The target is the protein translation factor SUI1 homolog from a monocot plant (Liliopsida). Its modelled binding site lay mainly on helices and the loops beside them, together with a loop near the N-terminus, and mixed hydrophobic side chains with charged and polar groups.

Target sequence: MSDLDVQVPTAFDPFAEANAEDSGAGAGSKNYVHVRVQQRNGRKSLTTVQGLKKDYSYNKILKDLKKEFCCNGTVVQDPELGQVIQLQGDQRKNVATFLVQAGLAKKESIKIHGF

The binder was a 119-residue nanobody (VHH) with this starting sequence: QLQLVESGGGLVQPGGSLRLSCEASGFSSNINVMYWYRQAPGKQRELVAFIDYLGDTEYADSVKGRFTISRDNAKNTVYLQMNSLRPEDTAIYYCVTEEVIDLDIDVYWGKGTPVTVSS

Predicted structure:
Amino acid sequence: MSDLDVQVPTAFDPFAEANAEDSGAGAGSKNYVHVRVQQRNGRKSLTTVQGLKKDYSYNKILKDLKKEFCCNGTVVQDPELGQVIQLQGDQRKNVATFLVQAGLAKKESIKIHGF
Amino acid sequence: QLQLVESGGGLVQPGGSLRLSCEASGFSSNINVMYWYRQAPGKQRELVAFIDYLGDTEYADSVKGRFTISRDNAKNTVYLQMNSLRPEDTAIYYCVTEEVIDLDIDVYWGKGTPVTVSS
């Protein structure tokens, strides 16, 4: 249920895994990546991704997401949230899977809303 | 067929250098995070370095400044340049990655390449 893979730390921060019983409680307040879908009347839904590290190359991430999911998308600037990735369609599971596989977010740090 | 094949290990004198390679095949894309782990005799496996798909890296404190992880996404290959080698670096070095399907994480290990640092 928690911290169970003692022989091989998983894809998360393995050094934090060695200390995970202490660190897991403190990590949750600011580090979540939020993945949401917005239903739009008469239009395809829109998936948004917020909370990725600010120094990532959002243009490269977006380009690869659009290619991988065969969808349209853009990055929007939000004064409070920073850069937010928008993808056409319900891409929630696809993008969360991509982020974990790519090492850009820990599975436990991703909040998939409406799922 | 998901496969990780390490190479480049061997015997080296203290202060010497080796470059390990890990070629990944059968994965759905070249976006996977890649790790190097090592296991010395009688010790637990430990993370040495990782590199995410953007090229951002992290290192164990014991190897910072001496080891460099890098990747060539066109070849789906990850490297570990090991400089200023010490006897304490003697271990079997493993390439590790993840495949994630519907948020189920499967961890894949190579068979390992032995590195011995001795005079």

Every structure and every statement about binding here comes from computation, and none from experiment. Residues are numbered sequentially along each chain, not by an antibody scheme. Each design added one binder mutation to the current lead, the best design up to that point, and was compared with it.

## Design 1: Leu54 to Trp

Binder Leu54, in CDR2, sat against target Tyr56, Lys60, Ile61 and Leu104 and was mutated to Trp. Predicted affinity fell sharply. The Trp variant could not be placed reliably, so its contacts were unknown. The indole may have been too large for a hollow that accommodated leucine.

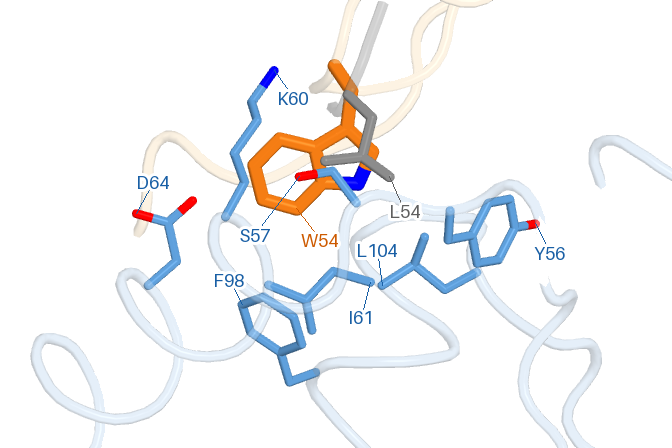
Leu54 to Trp, with the old side chain in gray, the new one in orange, and target residues including Tyr56, Lys60, Ile61 and Leu104 in blue. Here and below, any dashes link polar atoms that lie close in one sampled model; a bond that most other predictions lack is treated as absent in the text.

## Design 2: Glu98 to Ile

In CDR3, binder Glu98 only grazed target Phe12, Val100 and Gln101. Changing it to Ile was predicted to boost binding greatly, and this design became the current lead.

Ile98 rested on target Val100 and made a backbone hydrogen bond to target Gln101. Nearby, binder Val33 gained contact with target Ala102, while binder Asn32 lost target Gln101. A carboxylate is costly to shield from water, so a branched hydrocarbon was probably a better neighbour for the target's valine.

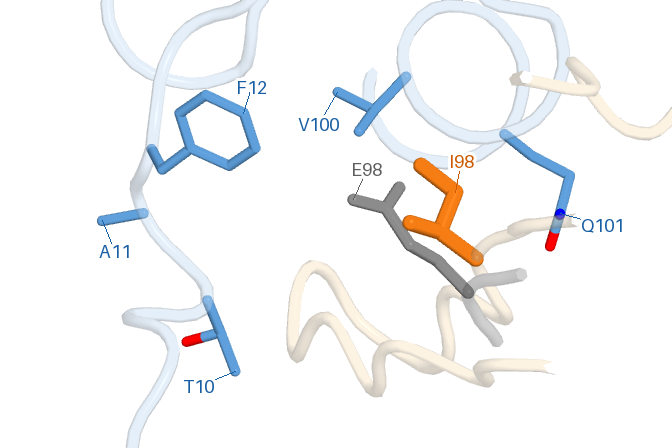
Glu98 to Ile, with target Phe12, Val100 and Gln101.

## Design 3: Tyr53 to Phe

Binder Tyr53, in CDR2, touched target Lys60, Ile61, Phe98, Ala102 and Leu104, and shared a main-chain hydrogen bond with Ala102. Mutation to Phe removed only its hydroxyl. The modelled interaction got much weaker.

Phe53 kept target Phe98 and Ala102, including the hydrogen bond, and met Asp64, but lost Lys60, Ile61 and Leu104. The binder shifted, losing backbone hydrogen bonds from its Ile98 to target Gln101 and from its Leu103 to target Thr97. The hydroxyl may have helped to seat the ring.

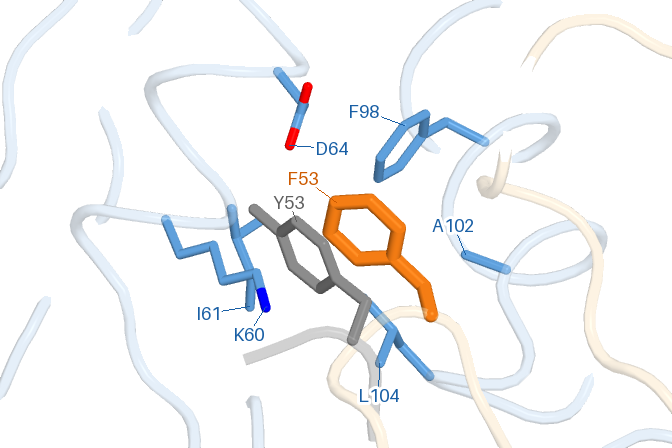
Tyr53 to Phe, with target Lys60, Ile61, Asp64 and Phe98.

## Design 4: Asp52 to Asn

Binder Asp52, also in CDR2, lay against target Gly103 and was replaced by Asn. This was predicted to improve binding, and the design, carrying both Ile98 and Asn52, became the current lead.

Asn52 kept the contact and added a hydrogen bond to the backbone of target Gly103, although binder Val33 lost target Ala102. Asn is about the size of Asp, but its amide can donate a hydrogen bond to a backbone carbonyl, which likely explained the gain.

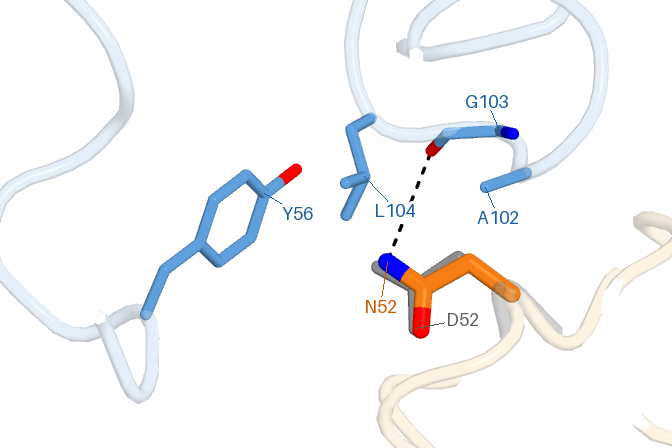
Asp52 to Asn, with target Ala102, Gly103 and Leu104.

## Design 5: Asn30 to Gly

Binder Asn30, in CDR1, had no lasting contact with the target and was changed to Gly. Predicted affinity stayed about level, and the mutation was not kept. The binder's placement shifted, but Gly30 made no stable contact either, suggesting that this side chain contributed little.

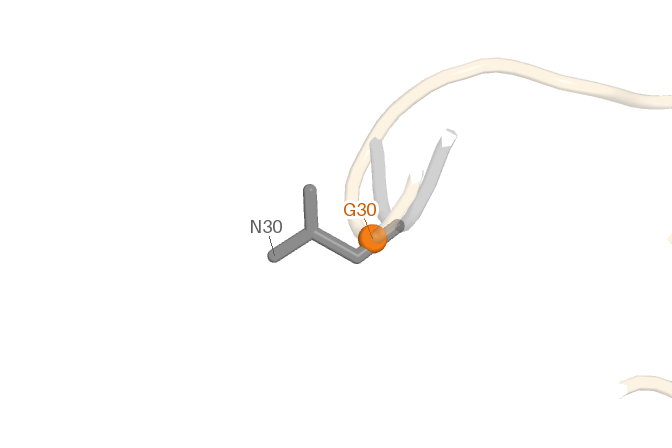
Asn30 to Gly, with no target residue near enough to be drawn.

## Design 6: Glu99 to Lys

Mutating binder Glu99 to Lys reversed the charge of a CDR3 residue that merely brushed target Gln101. The modelled interaction was essentially unchanged, so the current lead stood. Lys99 brushed the same residue, and neither charge seemed engaged enough to matter.

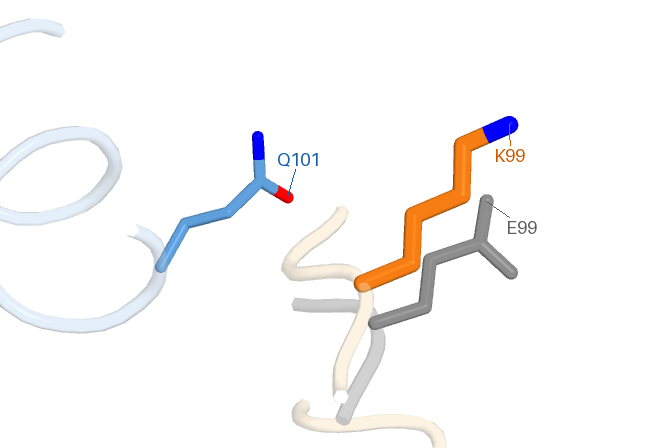
Glu99 to Lys, with target Gln101.

## Design 7: Ile105 to Glu

Binder Ile105, in CDR3, leaned on target Val100 and Lys107. Replacing it with Glu made little difference to predicted affinity, and Ile was retained.

Glu105 touched the same residues without forming a salt bridge to the lysine. The binder moved, bringing its Leu47 and Glu58 onto target Phe12 and losing the hydrogen bond from its Asn52 to target Gly103. These gains and losses may have cancelled.

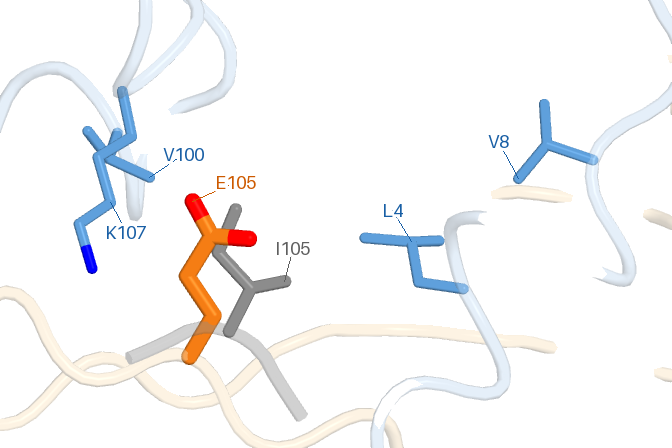
Ile105 to Glu, with target Val8, Val100 and Lys107.

## Design 8: Ile105 to Val

The same binder Ile105, against target Val100 and Lys107, was next shortened to Val. Predicted binding held roughly steady, leaving the current lead in place. Val105 no longer reached target Lys107 and only skimmed target Val100, which suggested that close packing here was dispensable.

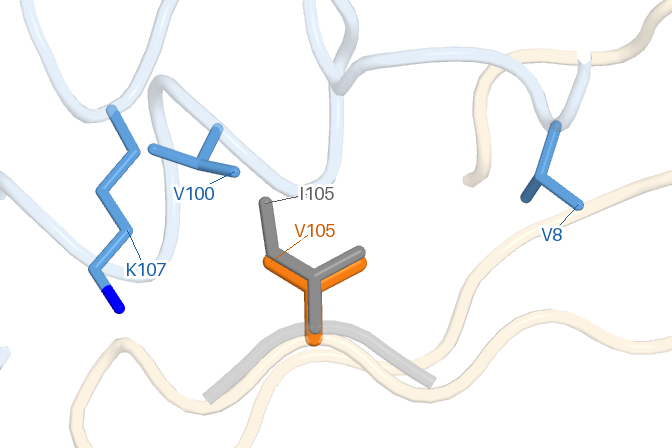
Ile105 to Val, with target Val8, Val100 and Lys107.

## Design 9: Ile98 to Tyr

Binder Ile98, which contacted target Val100 and made a backbone hydrogen bond to target Gln101, was mutated to Tyr. The change was predicted to impair binding.

Tyr98 kept the hydrogen bond but not the valine contact. Binder Asn32 gained a hydrogen bond to target Gln101, and binder Leu47 and Glu58 reached target Phe12, while binder Asn52 lost its bond to target Gly103. Like Glu before it, the long, flat Tyr apparently fitted the target's valine less well than compact Ile.

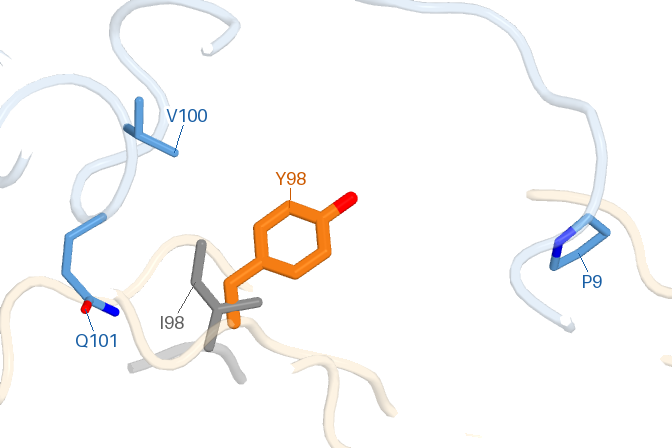
Ile98 to Tyr, with target Pro9, Val100 and Gln101.

## Design 10: Val100 to Leu

The binder's own Val100, in CDR3, nestled against target Thr97, Val100 and Gln101, with a backbone hydrogen bond to Gln101. With Leu in its place, predicted affinity was much the same, and Val stayed.

Leu100 preserved all those interactions. Neighbouring contacts were rearranged: binder Leu103 traded target Ala96 for Lys93, binder Ile105 left target Val100, and binder Ile98 touched target Gln101 without its hydrogen bond. The site seemed to tolerate a slightly larger aliphatic group without rewarding it.

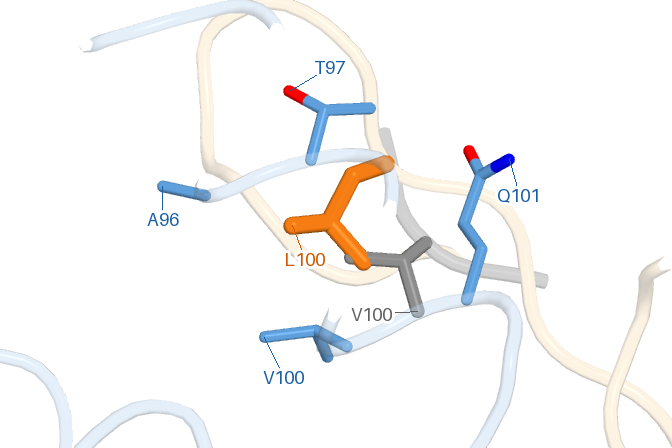
Binder Val100 to Leu, with target Ala96, Thr97, Val100 and Gln101.

## Design 11: Glu58 to Phe

Binder Glu58, in CDR2, lay on target Phe15 and was changed to Phe. The modelled interaction got neither clearly stronger nor weaker, so the mutation was dropped. Although aromatic rings can stack, Phe58 found no consistent partner on the target. The original contact was probably worth little.

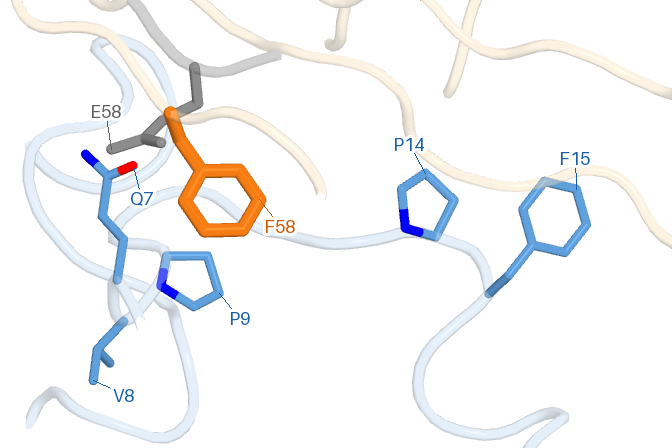
Glu58 to Phe, with target Pro9, Pro14 and Phe15.

## Design 12: Tyr53 to Phe alongside Asn52

Binder Tyr53 was again mutated to Phe, now in a current lead where it touched target Lys60, Ile61, Asp64, Phe98, Ala102 and Leu104. Predicted affinity fell.

Phe53 kept the main-chain hydrogen bond with target Ala102 but lost Ile61 and Leu104, and binder Ile98 lost its hydrogen bond to target Gln101. These losses appeared in both backgrounds, supporting the idea that the hydroxyl helped to position the ring.

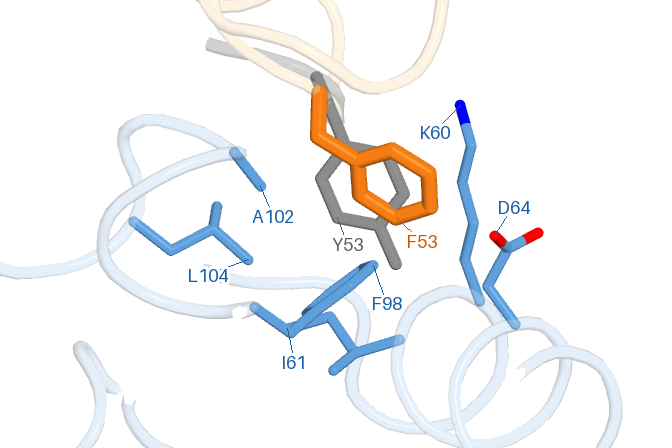
Tyr53 to Phe, with target Ile61, Asp64, Ala102 and Leu104.

## Design 13: Tyr53 to Leu

Binder Tyr53, which bridged target Lys60, Ile61 and Asp64 to Phe98, Ala102 and Leu104, was then replaced by Leu. This was predicted to diminish binding.

Leu53 held on to target Asp64, Phe98 and Ala102, along with the main-chain bond, but gave up Lys60, Ile61 and Leu104. Binder Ile98 again lost its hydrogen bond. Hydrophobicity alone appeared insufficient, since neither Leu nor Phe reproduced the reach of Tyr.

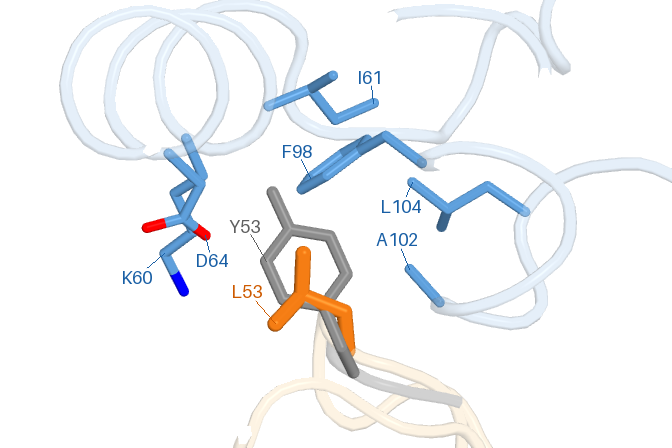
Tyr53 to Leu, with target Lys60, Ile61, Phe98 and Leu104.

## Design 14: Tyr35 to Pro

Binder Tyr35, in CDR1, rested against target Pro9 and Thr10 in the N-terminal loop. When it was mutated to Pro, the modelled interaction got weaker.

Pro35 touched target Phe12 instead. Among other adjustments, binder Val33 moved from target Gly103 to Ala102, and binder Asn32 gained a hydrogen bond to target Gln101. Losing the aromatic surface could have been responsible, as could proline's constraint on the backbone; this design did not separate the two.

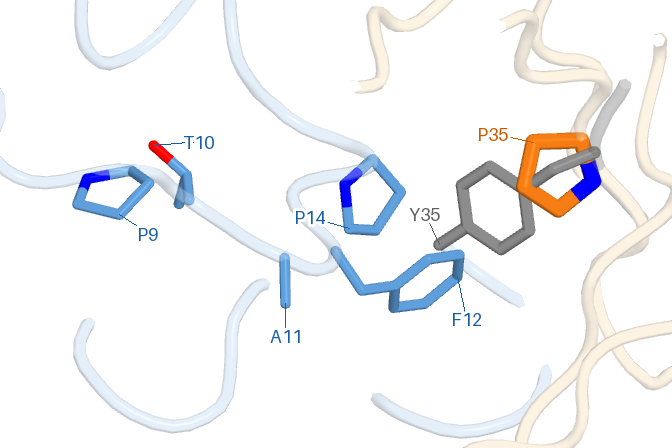
Tyr35 to Pro, with target Pro9, Thr10 and Phe12.

## Design 15: Asp102 to Glu

In CDR3, binder Asp102 contacted target Lys93 and was lengthened to Glu. No appreciable change in binding was predicted, and the current lead remained. Glu102 left the lysine and made only glancing contact with target Thr97, so the lysine contact probably added little despite the opposite charges.

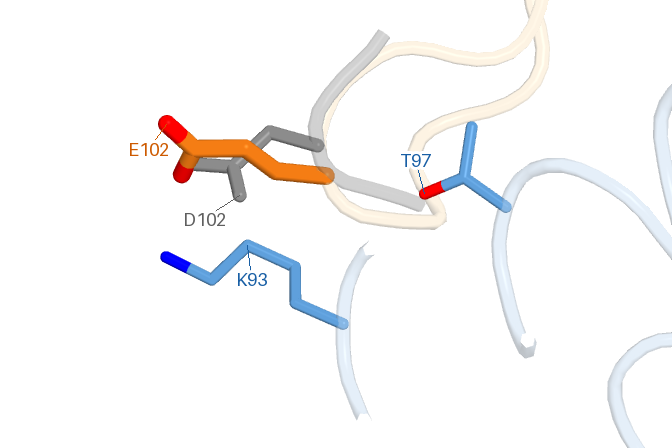
Asp102 to Glu, with target Lys93 and Thr97.

## Design 16: Val100 to Pro

Binder Val100, with its contacts to target Thr97, Val100 and Gln101 and its backbone hydrogen bond to Gln101, was changed to Pro. Predicted affinity dropped.

Pro100 kept the packing but lost the hydrogen bond. The binder shifted, and its Ile98 also lost its bond to target Gln101, although its Asn32 gained one. Proline lacks a backbone NH and restricts loop shape. Since Leu had kept the bond at this position and was tolerated, the backbone was the likely source of the penalty.

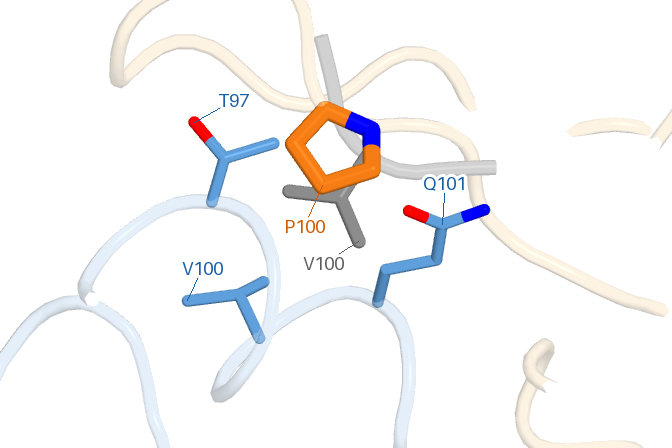
Binder Val100 to Pro, with target Thr97, Val100 and Gln101.

## Design 17: Ile105 to Arg

Binder Ile105, adjoining target Val100 and Lys107, was replaced by Arg. The mutation was predicted to impair binding.

Arg105 kept both contacts and formed salt bridges with target Glu17 and Glu108 as the binder shifted. The contacts alone did not explain the outcome. Because Glu and Val were tolerated, the cost may have come from fitting a long, positive side chain beside target Lys107.

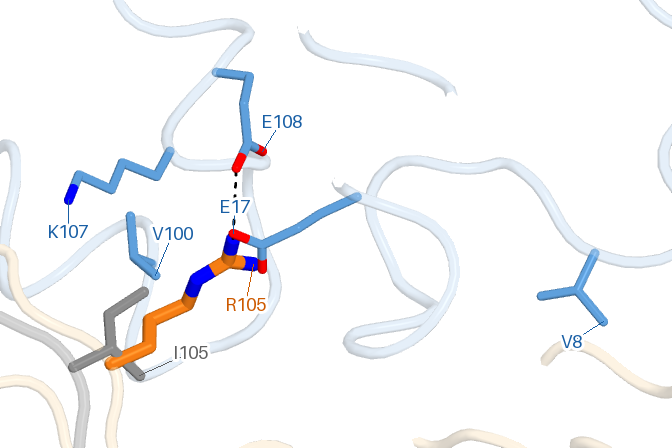
Ile105 to Arg, with target Glu17, Val100, Lys107 and Glu108.

## The best design and what the predictions favored

Design 4 was the best overall. It carried Glu98 to Ile and Asp52 to Asn, and its predicted affinity was far above that of the starting design. Its interface was modelled with moderate confidence.

Final sequence: QLQLVESGGGLVQPGGSLRLSCEASGFSSNINVMYWYRQAPGKQRELVAFINYLGDTEYADSVKGRFTISRDNAKNTVYLQMNSLRPEDTAIYYCVTIEVIDLDIDVYWGKGTPVTVSS

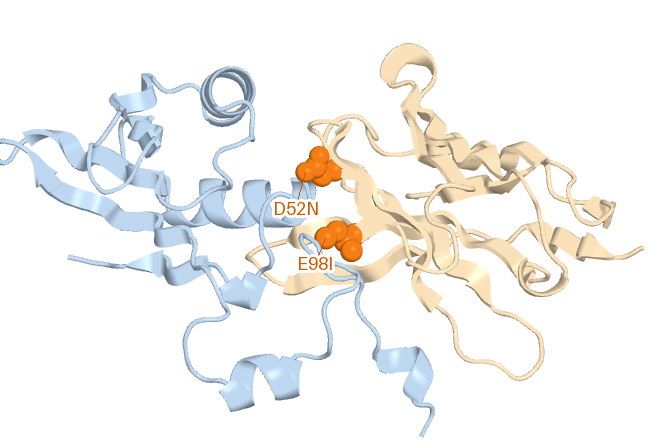
The whole final complex, with the target in pale blue, the binder in pale orange, and binder Asn52 and Ile98 as orange spheres.

The predictions favored a binder that gripped the target from Thr97 to Leu104 through close packing and backbone hydrogen bonds. In the binder's CDR2, that meant a neutral hydrogen-bond donor, Asn, at 52, Tyr rather than Phe or Leu at 53, and Leu rather than bulky Trp at 54, with the last two also reaching target Lys60 and Ile61. In CDR3, it meant branched, hydrophobic Ile at 98 and an aliphatic Val or Leu at 100, with the backbone free to bond to target Gln101. In CDR1, Tyr35 was favored over Pro beside the target's N-terminal loop.

Binder positions 30, 58, 99 and 102 tolerated the mutations tried, and 105 accepted Val or Glu. The predictions argued against Glu or Tyr at 98, Pro at 35 or 100, and Arg at 105, even with the salt bridges it formed.